User: The target is a putative Fis-like DNA-binding protein from Gammaproteobacteria.

Target sequence: MSTKFNTNKRSLRGEVKRAIKRYYRNLDGENPIELYNLTISQIEPPLLEVVLKKCKGNQSEASKILGLNRGTLRKKMAKYGLL

Starting nanobody, numbered sequentially: QVQLVESGGGLVQAGGSLRLSCTASGRTSSIYNMAWFRQAPGKEREFLATVLWSDGTTYYMDSVKGRFTISRDKGKNTVYLQMDSLKPEDTAVYYCTATLEYPSWQQYWGQGTQVTVSS

Folding the sequences together gives this model.
Amino acid sequence: MSTKFNTNKRSLRGEVKRAIKRYYRNLDGENPIELYNLTISQIEPPLLEVVLKKCKGNQSEASKILGLNRGTLRKKMAKYGLL
Amino acid sequence: QVQLVESGGGLVQAGGSLRLSCTASGRTSSIYNMAWFRQAPGKEREFLATVLWSDGTTYYMDSVKGRFTISRDKGKNTVYLQMDSLKPEDTAVYYCTATLEYPSWQQYWGQGTQVTVSS
């Protein structure tokens, strides 16, 4: 596991929080639409890209690293046009 | 919002090569990847390969790895599929797709182009 996940004072948790606050500011008072899916869909593709590249596309290896069953991984890959 | 036009299909002898092209037009600024699928008669549609639009990273199904090469030309909004060492089992309609990050990971499909590999 990469030690850069929690480097310095900028954690993944903190970066997501800052991004959402910035997104709200850019809405100029309007409410976001489908914020959960929007947020997850910004995180999942780069996660899949990094792991799939590391595994040279081996889905069994990628699913073990991600902690997802093969079916769930394949659904997410299909969602982002990777399968 | 996006139109995909495939070309390059046709009849080829086993062992031969063919290069498919697919050009995206319309609202193409949020293309995340472009990919190739195929569908043989009576079979389910099969994913073959994808290329990420930003950095050109590729991912292939094992069935075509080593024989097919996907590539892209960002300036022309065009994806290619170079198919070498073709076999009769590669006979299918080949489809180009583009997946756009905005607004919601919408996937667009071309009309398909027929590839027929004779023995």

All structures and binding outcomes here are computed rather than measured.

What does Y32L/N33R/Y102N/W105E do to the nanobody?

Expert: It ranks far lower, with no reliable placement on the target. In the starting binder, Tyr32 hydrogen-bonds to target Glu49, Asn33 to the backbone of target Tyr80 and Gly81, and Trp105 to target Ser41, while Tyr102 only grazes target Gln42. No single replacement can be blamed.

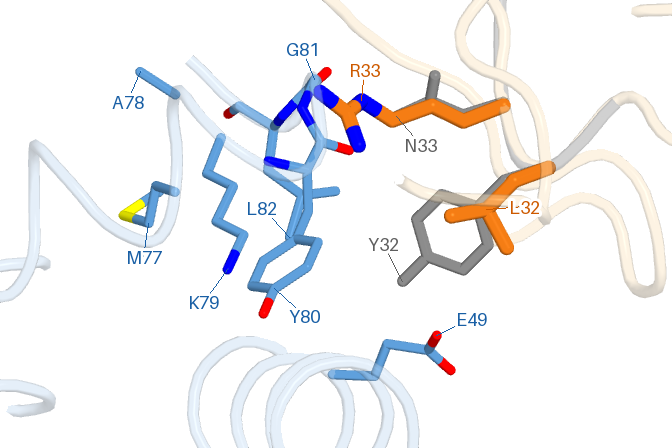
N33R and Y32L are overlaid on the starting pose near target Glu49, Tyr80 and Gly81, with old side chains gray, new ones orange and target residues blue. Here and below, any dashes link polar atoms that lie close in one sampled model; the discussion ignores those that don't recur across predictions.

User: How about N33R/T50A/E101L/Y102M?

Expert: Predicted affinity decreases sharply. Besides changing Asn33, this step shortens binder Thr50, which rests against target Leu82. It also swaps binder Glu101 for a side chain that cannot hydrogen-bond to target Gln42.

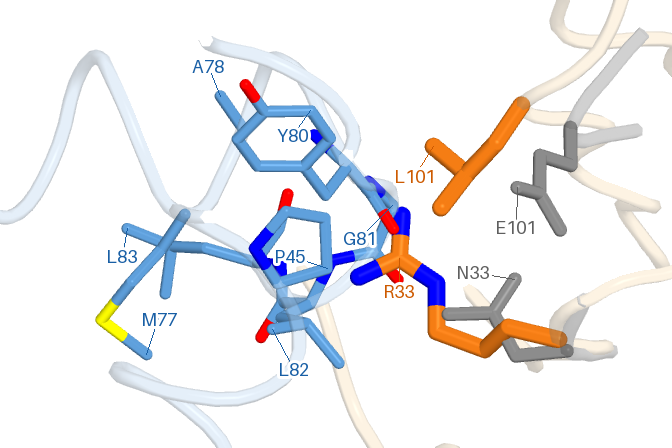
N33R and E101L are overlaid near target Pro45, Tyr80 and Gly81.

User: And T50F alone?

Expert: It is a much poorer predicted binder. A phenyl ring is far bulkier than threonine and may not fit beside target Leu82 in this sequence, though there is no dependable pose to confirm that.

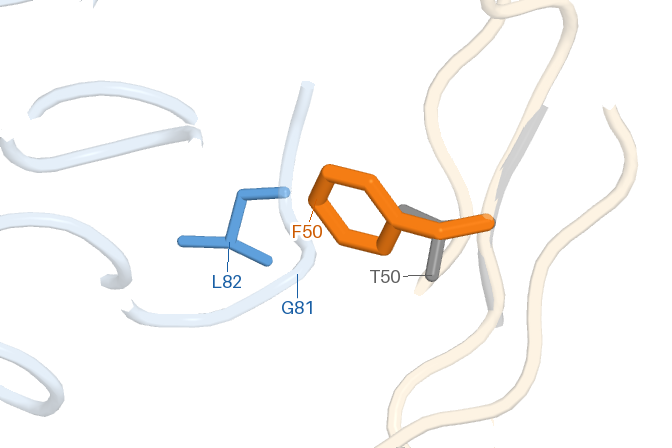
T50F is overlaid beside target Gly81 and Leu82.

User: What about N33R by itself?

Expert: This ranks far lower too. The binder's short Asn33 lies against target Gly81 and bonds to the backbone there, probably leaving little room for a long, charged arginine. This replacement could be enough to explain the first two steps.

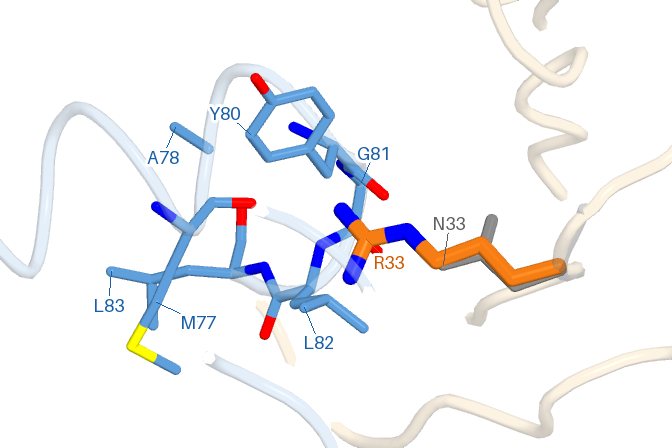
N33R is overlaid near target Tyr80, Gly81 and Leu82.

User: What happens with T50V?

Expert: It is far inferior by the score. Valine is about threonine's size, so the contact with target Leu82 does not explain the drop. Fit or polarity may matter in a subtler way.

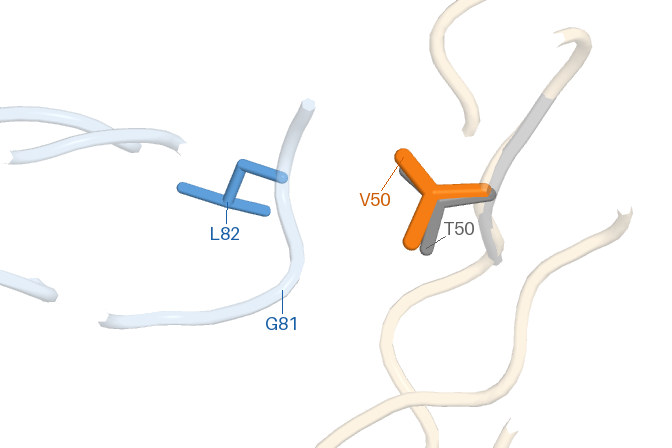
T50V is overlaid next to target Gly81 and Leu82.

User: And N33T?

Expert: Predicted affinity increases, and this becomes the parent sequence. Binder Thr33 gives up the backbone hydrogen bond to target Tyr80 but keeps the one to Gly81. Elsewhere in the binder, Tyr32 now meets target Tyr80, Thr50 bonds to the target's Gly81 backbone, and Leu52 reaches target Leu82 as Phe47 loses it. The compact threonine may let its neighbours settle closer.

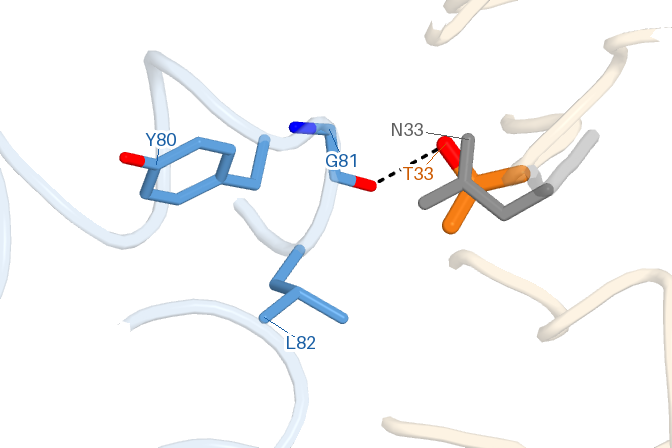
N33T is shown with target Tyr80, Gly81 and Leu82.

User: How does L52I/T99M/S104L/W105F compare with that parent sequence?

Expert: It ranks far lower. Binder Trp105 spans target Ser41, Pro45 and Tyr80, which a smaller ring may cover poorly. Methionine could also crowd the spot where binder Thr99 meets target Tyr80 and Gly81, but the effects cannot be separated.

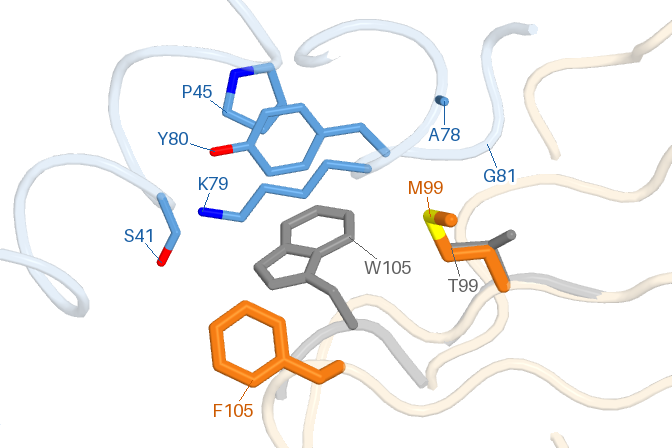
W105F and T99M are overlaid on the parent pose near target Ser41, Pro45 and Tyr80.

User: What about Y32S/L52G/Y59F/E101Q?

Expert: The result is a much poorer predicted binder. In the parent sequence, Tyr32 and Leu52 both lean on target Glu49, and Tyr32 hydrogen-bonds to it. Serine and glycine remove most of that bulk, a plausible cause.

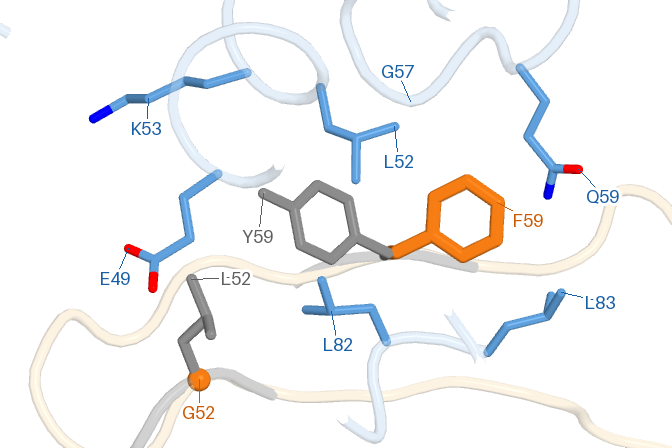
Y59F and L52G are overlaid near target Glu49, Leu52 and Leu82.

User: And Y32M/Y59F/T99I/E101D?

Expert: Predicted affinity decreases steeply. The binder loses the Tyr32 hydroxyl that bonds to target Glu49 and gains bulk at position 99, beside target Gly81. Its shorter Asp101 may also fail to reach target Gln42.

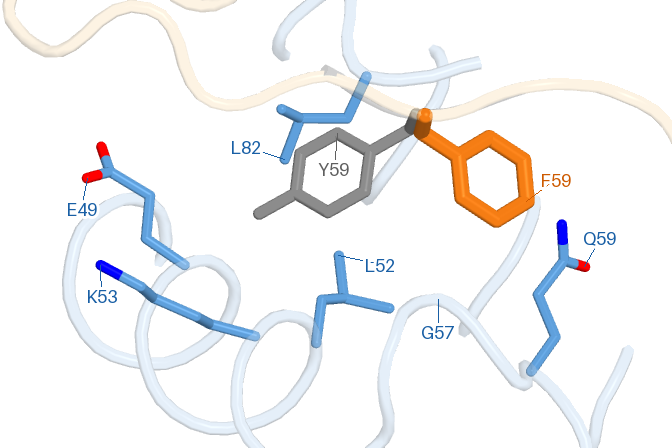
Y59F is overlaid near target Leu52, Gly57 and Leu82.

User: What does T33S/T99M/E101P/W105F give?

Expert: By the score, it is far inferior. Proline cannot reproduce the bond from binder Glu101 to target Gln42 and may reshape the CDR3 loop. T99M and W105F again come together, so neither is isolated.

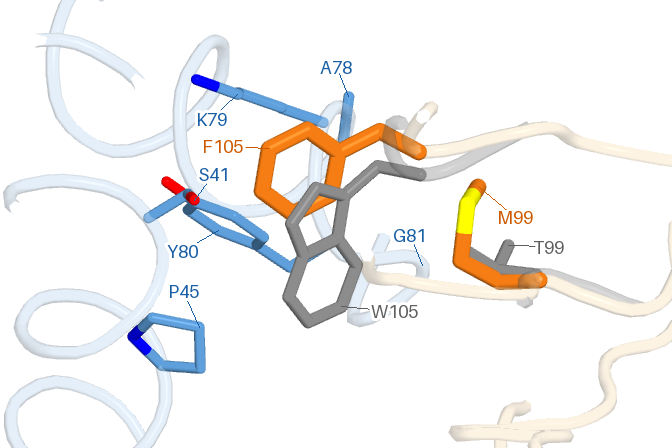
W105F and T99M are overlaid beside target Pro45, Tyr80 and Gly81.

User: How does Y32N fare?

Expert: It ranks far below the parent sequence. Binder Tyr32 lies across target Pro45, Glu49 and Tyr80. Asparagine can form hydrogen bonds, but probably lacks the reach and broad surface this patch needs.

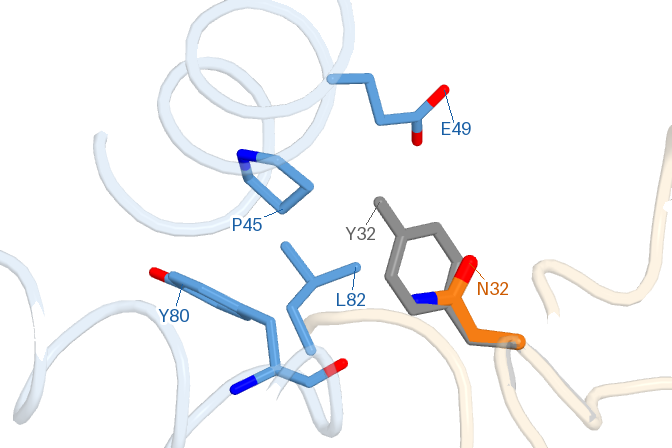
Y32N is overlaid among target Pro45, Glu49 and Tyr80.

User: And I31L/T33Q/L52T/E101L?

Expert: This is a far poorer predicted binder. Binder Ile31 has no stable target contact, so the other replacements are likelier causes. Glutamine may crowd target Gly81, threonine offers less nonpolar surface to target Leu82, and leucine cannot keep the bond to target Gln42.

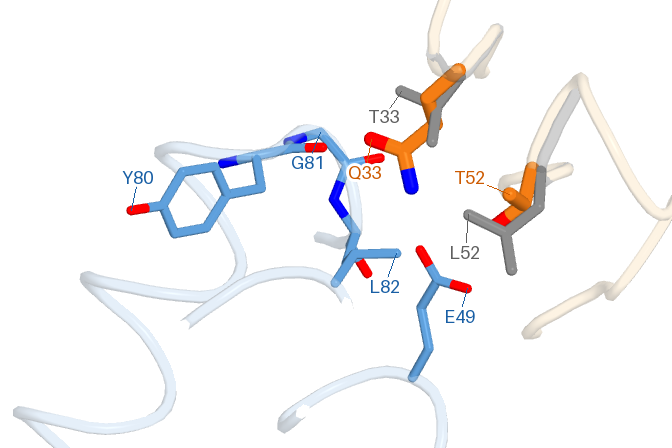
T33Q and L52T are overlaid near target Glu49, Gly81 and Leu82.

User: What about T50F/Y102F/S104G/Q107R?

Expert: It ranks higher and becomes the parent sequence. Binder Arg107 hydrogen-bonds to the backbone of Leu83, the target's last residue, where glutamine has no lasting contact. Binder Phe50 still rests on target Leu82 but loses threonine's bond to target Gly81, and binder positions 102 and 104 remain without steady contacts. Target Leu82 now meets binder Tyr32 instead of Leu52 and Tyr59, and Tyr59 reaches target Gly57.

T50F alone ranks far lower in the starting design, so its effect seems to depend on N33T or the accompanying replacements. None earns the credit alone.

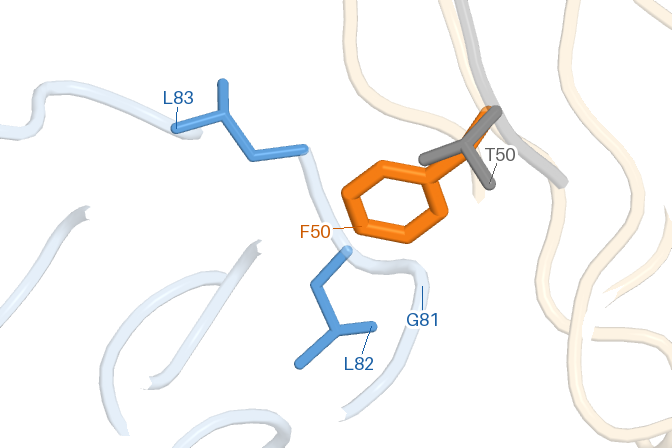
T50F is shown with target Gly81, Leu82 and Leu83.

User: From there, what does F50T/T99L/W105M/R107Q do?

Expert: Predicted affinity decreases greatly. The step reverses two replacements, removing the arginine that bonds to target Leu83. It also enlarges binder Thr99 beside target Gly81 and takes the Trp105 ring away from target Pro45 and Tyr80. Any of these could contribute.

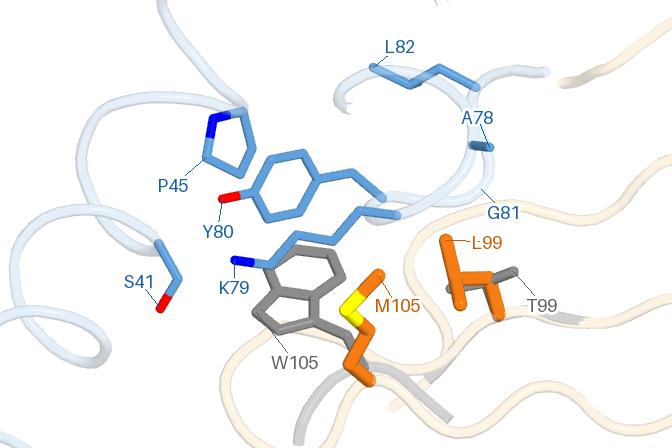
W105M and T99L are overlaid near target Pro45, Tyr80 and Gly81.

User: And Y32F/Y59N/T99I/R107V?

Expert: It is far inferior by the score. Binder Phe32 keeps a ring but has no hydroxyl for target Glu49, and Val107 cannot copy arginine's bond to target Leu83. Binder Tyr59, which bonds to target Gly57 and Gln59, changes too, so the cause is unresolved.

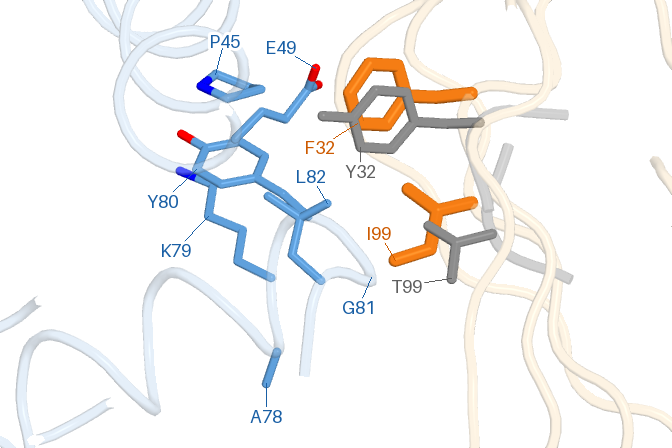
Y32F and T99I are shown with target Glu49, Tyr80 and Gly81.

User: What about Y32L alone?

Expert: That ranks far lower. Binder Tyr32 touches target Pro45, Glu49, Tyr80 and Leu82. Leucine has neither the flat ring nor the hydroxyl, which suggests that hydrophobicity is not enough here.

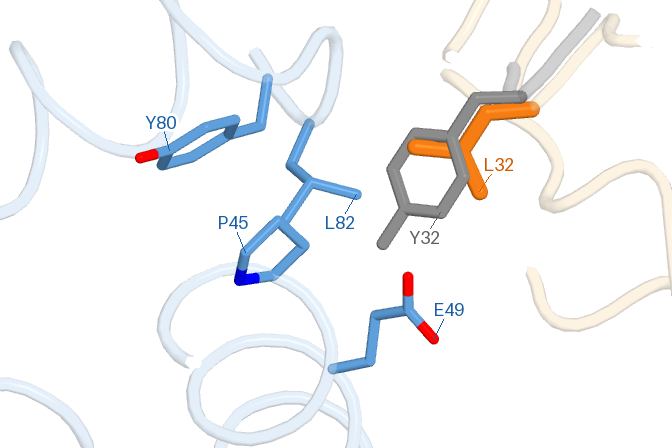
Y32L is shown among target Pro45, Glu49, Tyr80 and Leu82.

User: And Y59N alone?

Expert: Predicted affinity is about unchanged, and the parent sequence stays. Binder Tyr59 hydrogen-bonds to the target's Gly57 backbone and to its Gln59, whereas Asn59 only brushes target Lys56 and Gly57. Those bonds apparently add little, perhaps because water can substitute for them.

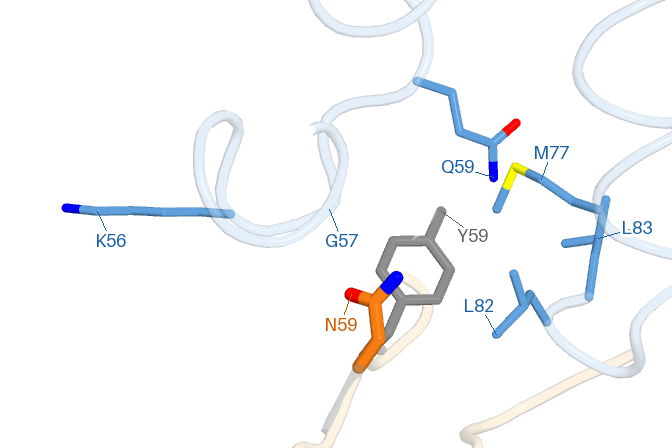
Y59N is shown with target Lys56, Gly57 and Gln59.

User: Which design is best overall?

Expert: The one carrying N33T/T50F/Y102F/S104G/Q107R. It ranks far higher than the start, with moderate confidence in its predicted interface.

Final sequence: QVQLVESGGGLVQAGGSLRLSCTASGRTSSIYTMAWFRQAPGKEREFLAFVLWSDGTTYYMDSVKGRFTISRDKGKNTVYLQMDSLKPEDTAVYYCTATLEFPGWQRYWGQGTQVTVSS

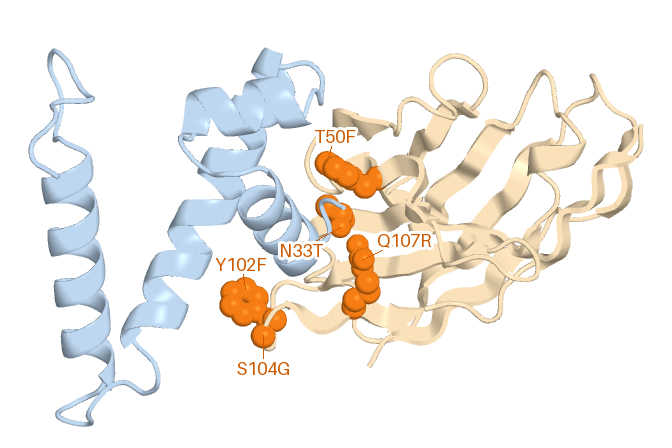
The final complex shows the target in pale blue, the binder in pale orange and side chains changed from the start as orange spheres.

User: What does this target want from a binder?

Expert: The predictions favor covering its helical patch at Pro45, Glu49 and Tyr80 while hydrogen-bonding to the backbone of its tail, Gly81 to Leu83. On the binder, the clearest preferences are tyrosine at 32 and compact, polar threonine at 33. Broad Trp105, small Thr99, nonpolar Leu52 and the hydrogen-bonding Glu101 and Arg107 look worth keeping, though they change only in combinations. Phe50 suits target Leu82 only in a compatible background, while position 59 tolerates asparagine.

The predictions disfavor shrinking Tyr32, placing arginine at 33 or valine at 50 in the starting design and, less certainly, enlarging Thr99 or trimming Trp105.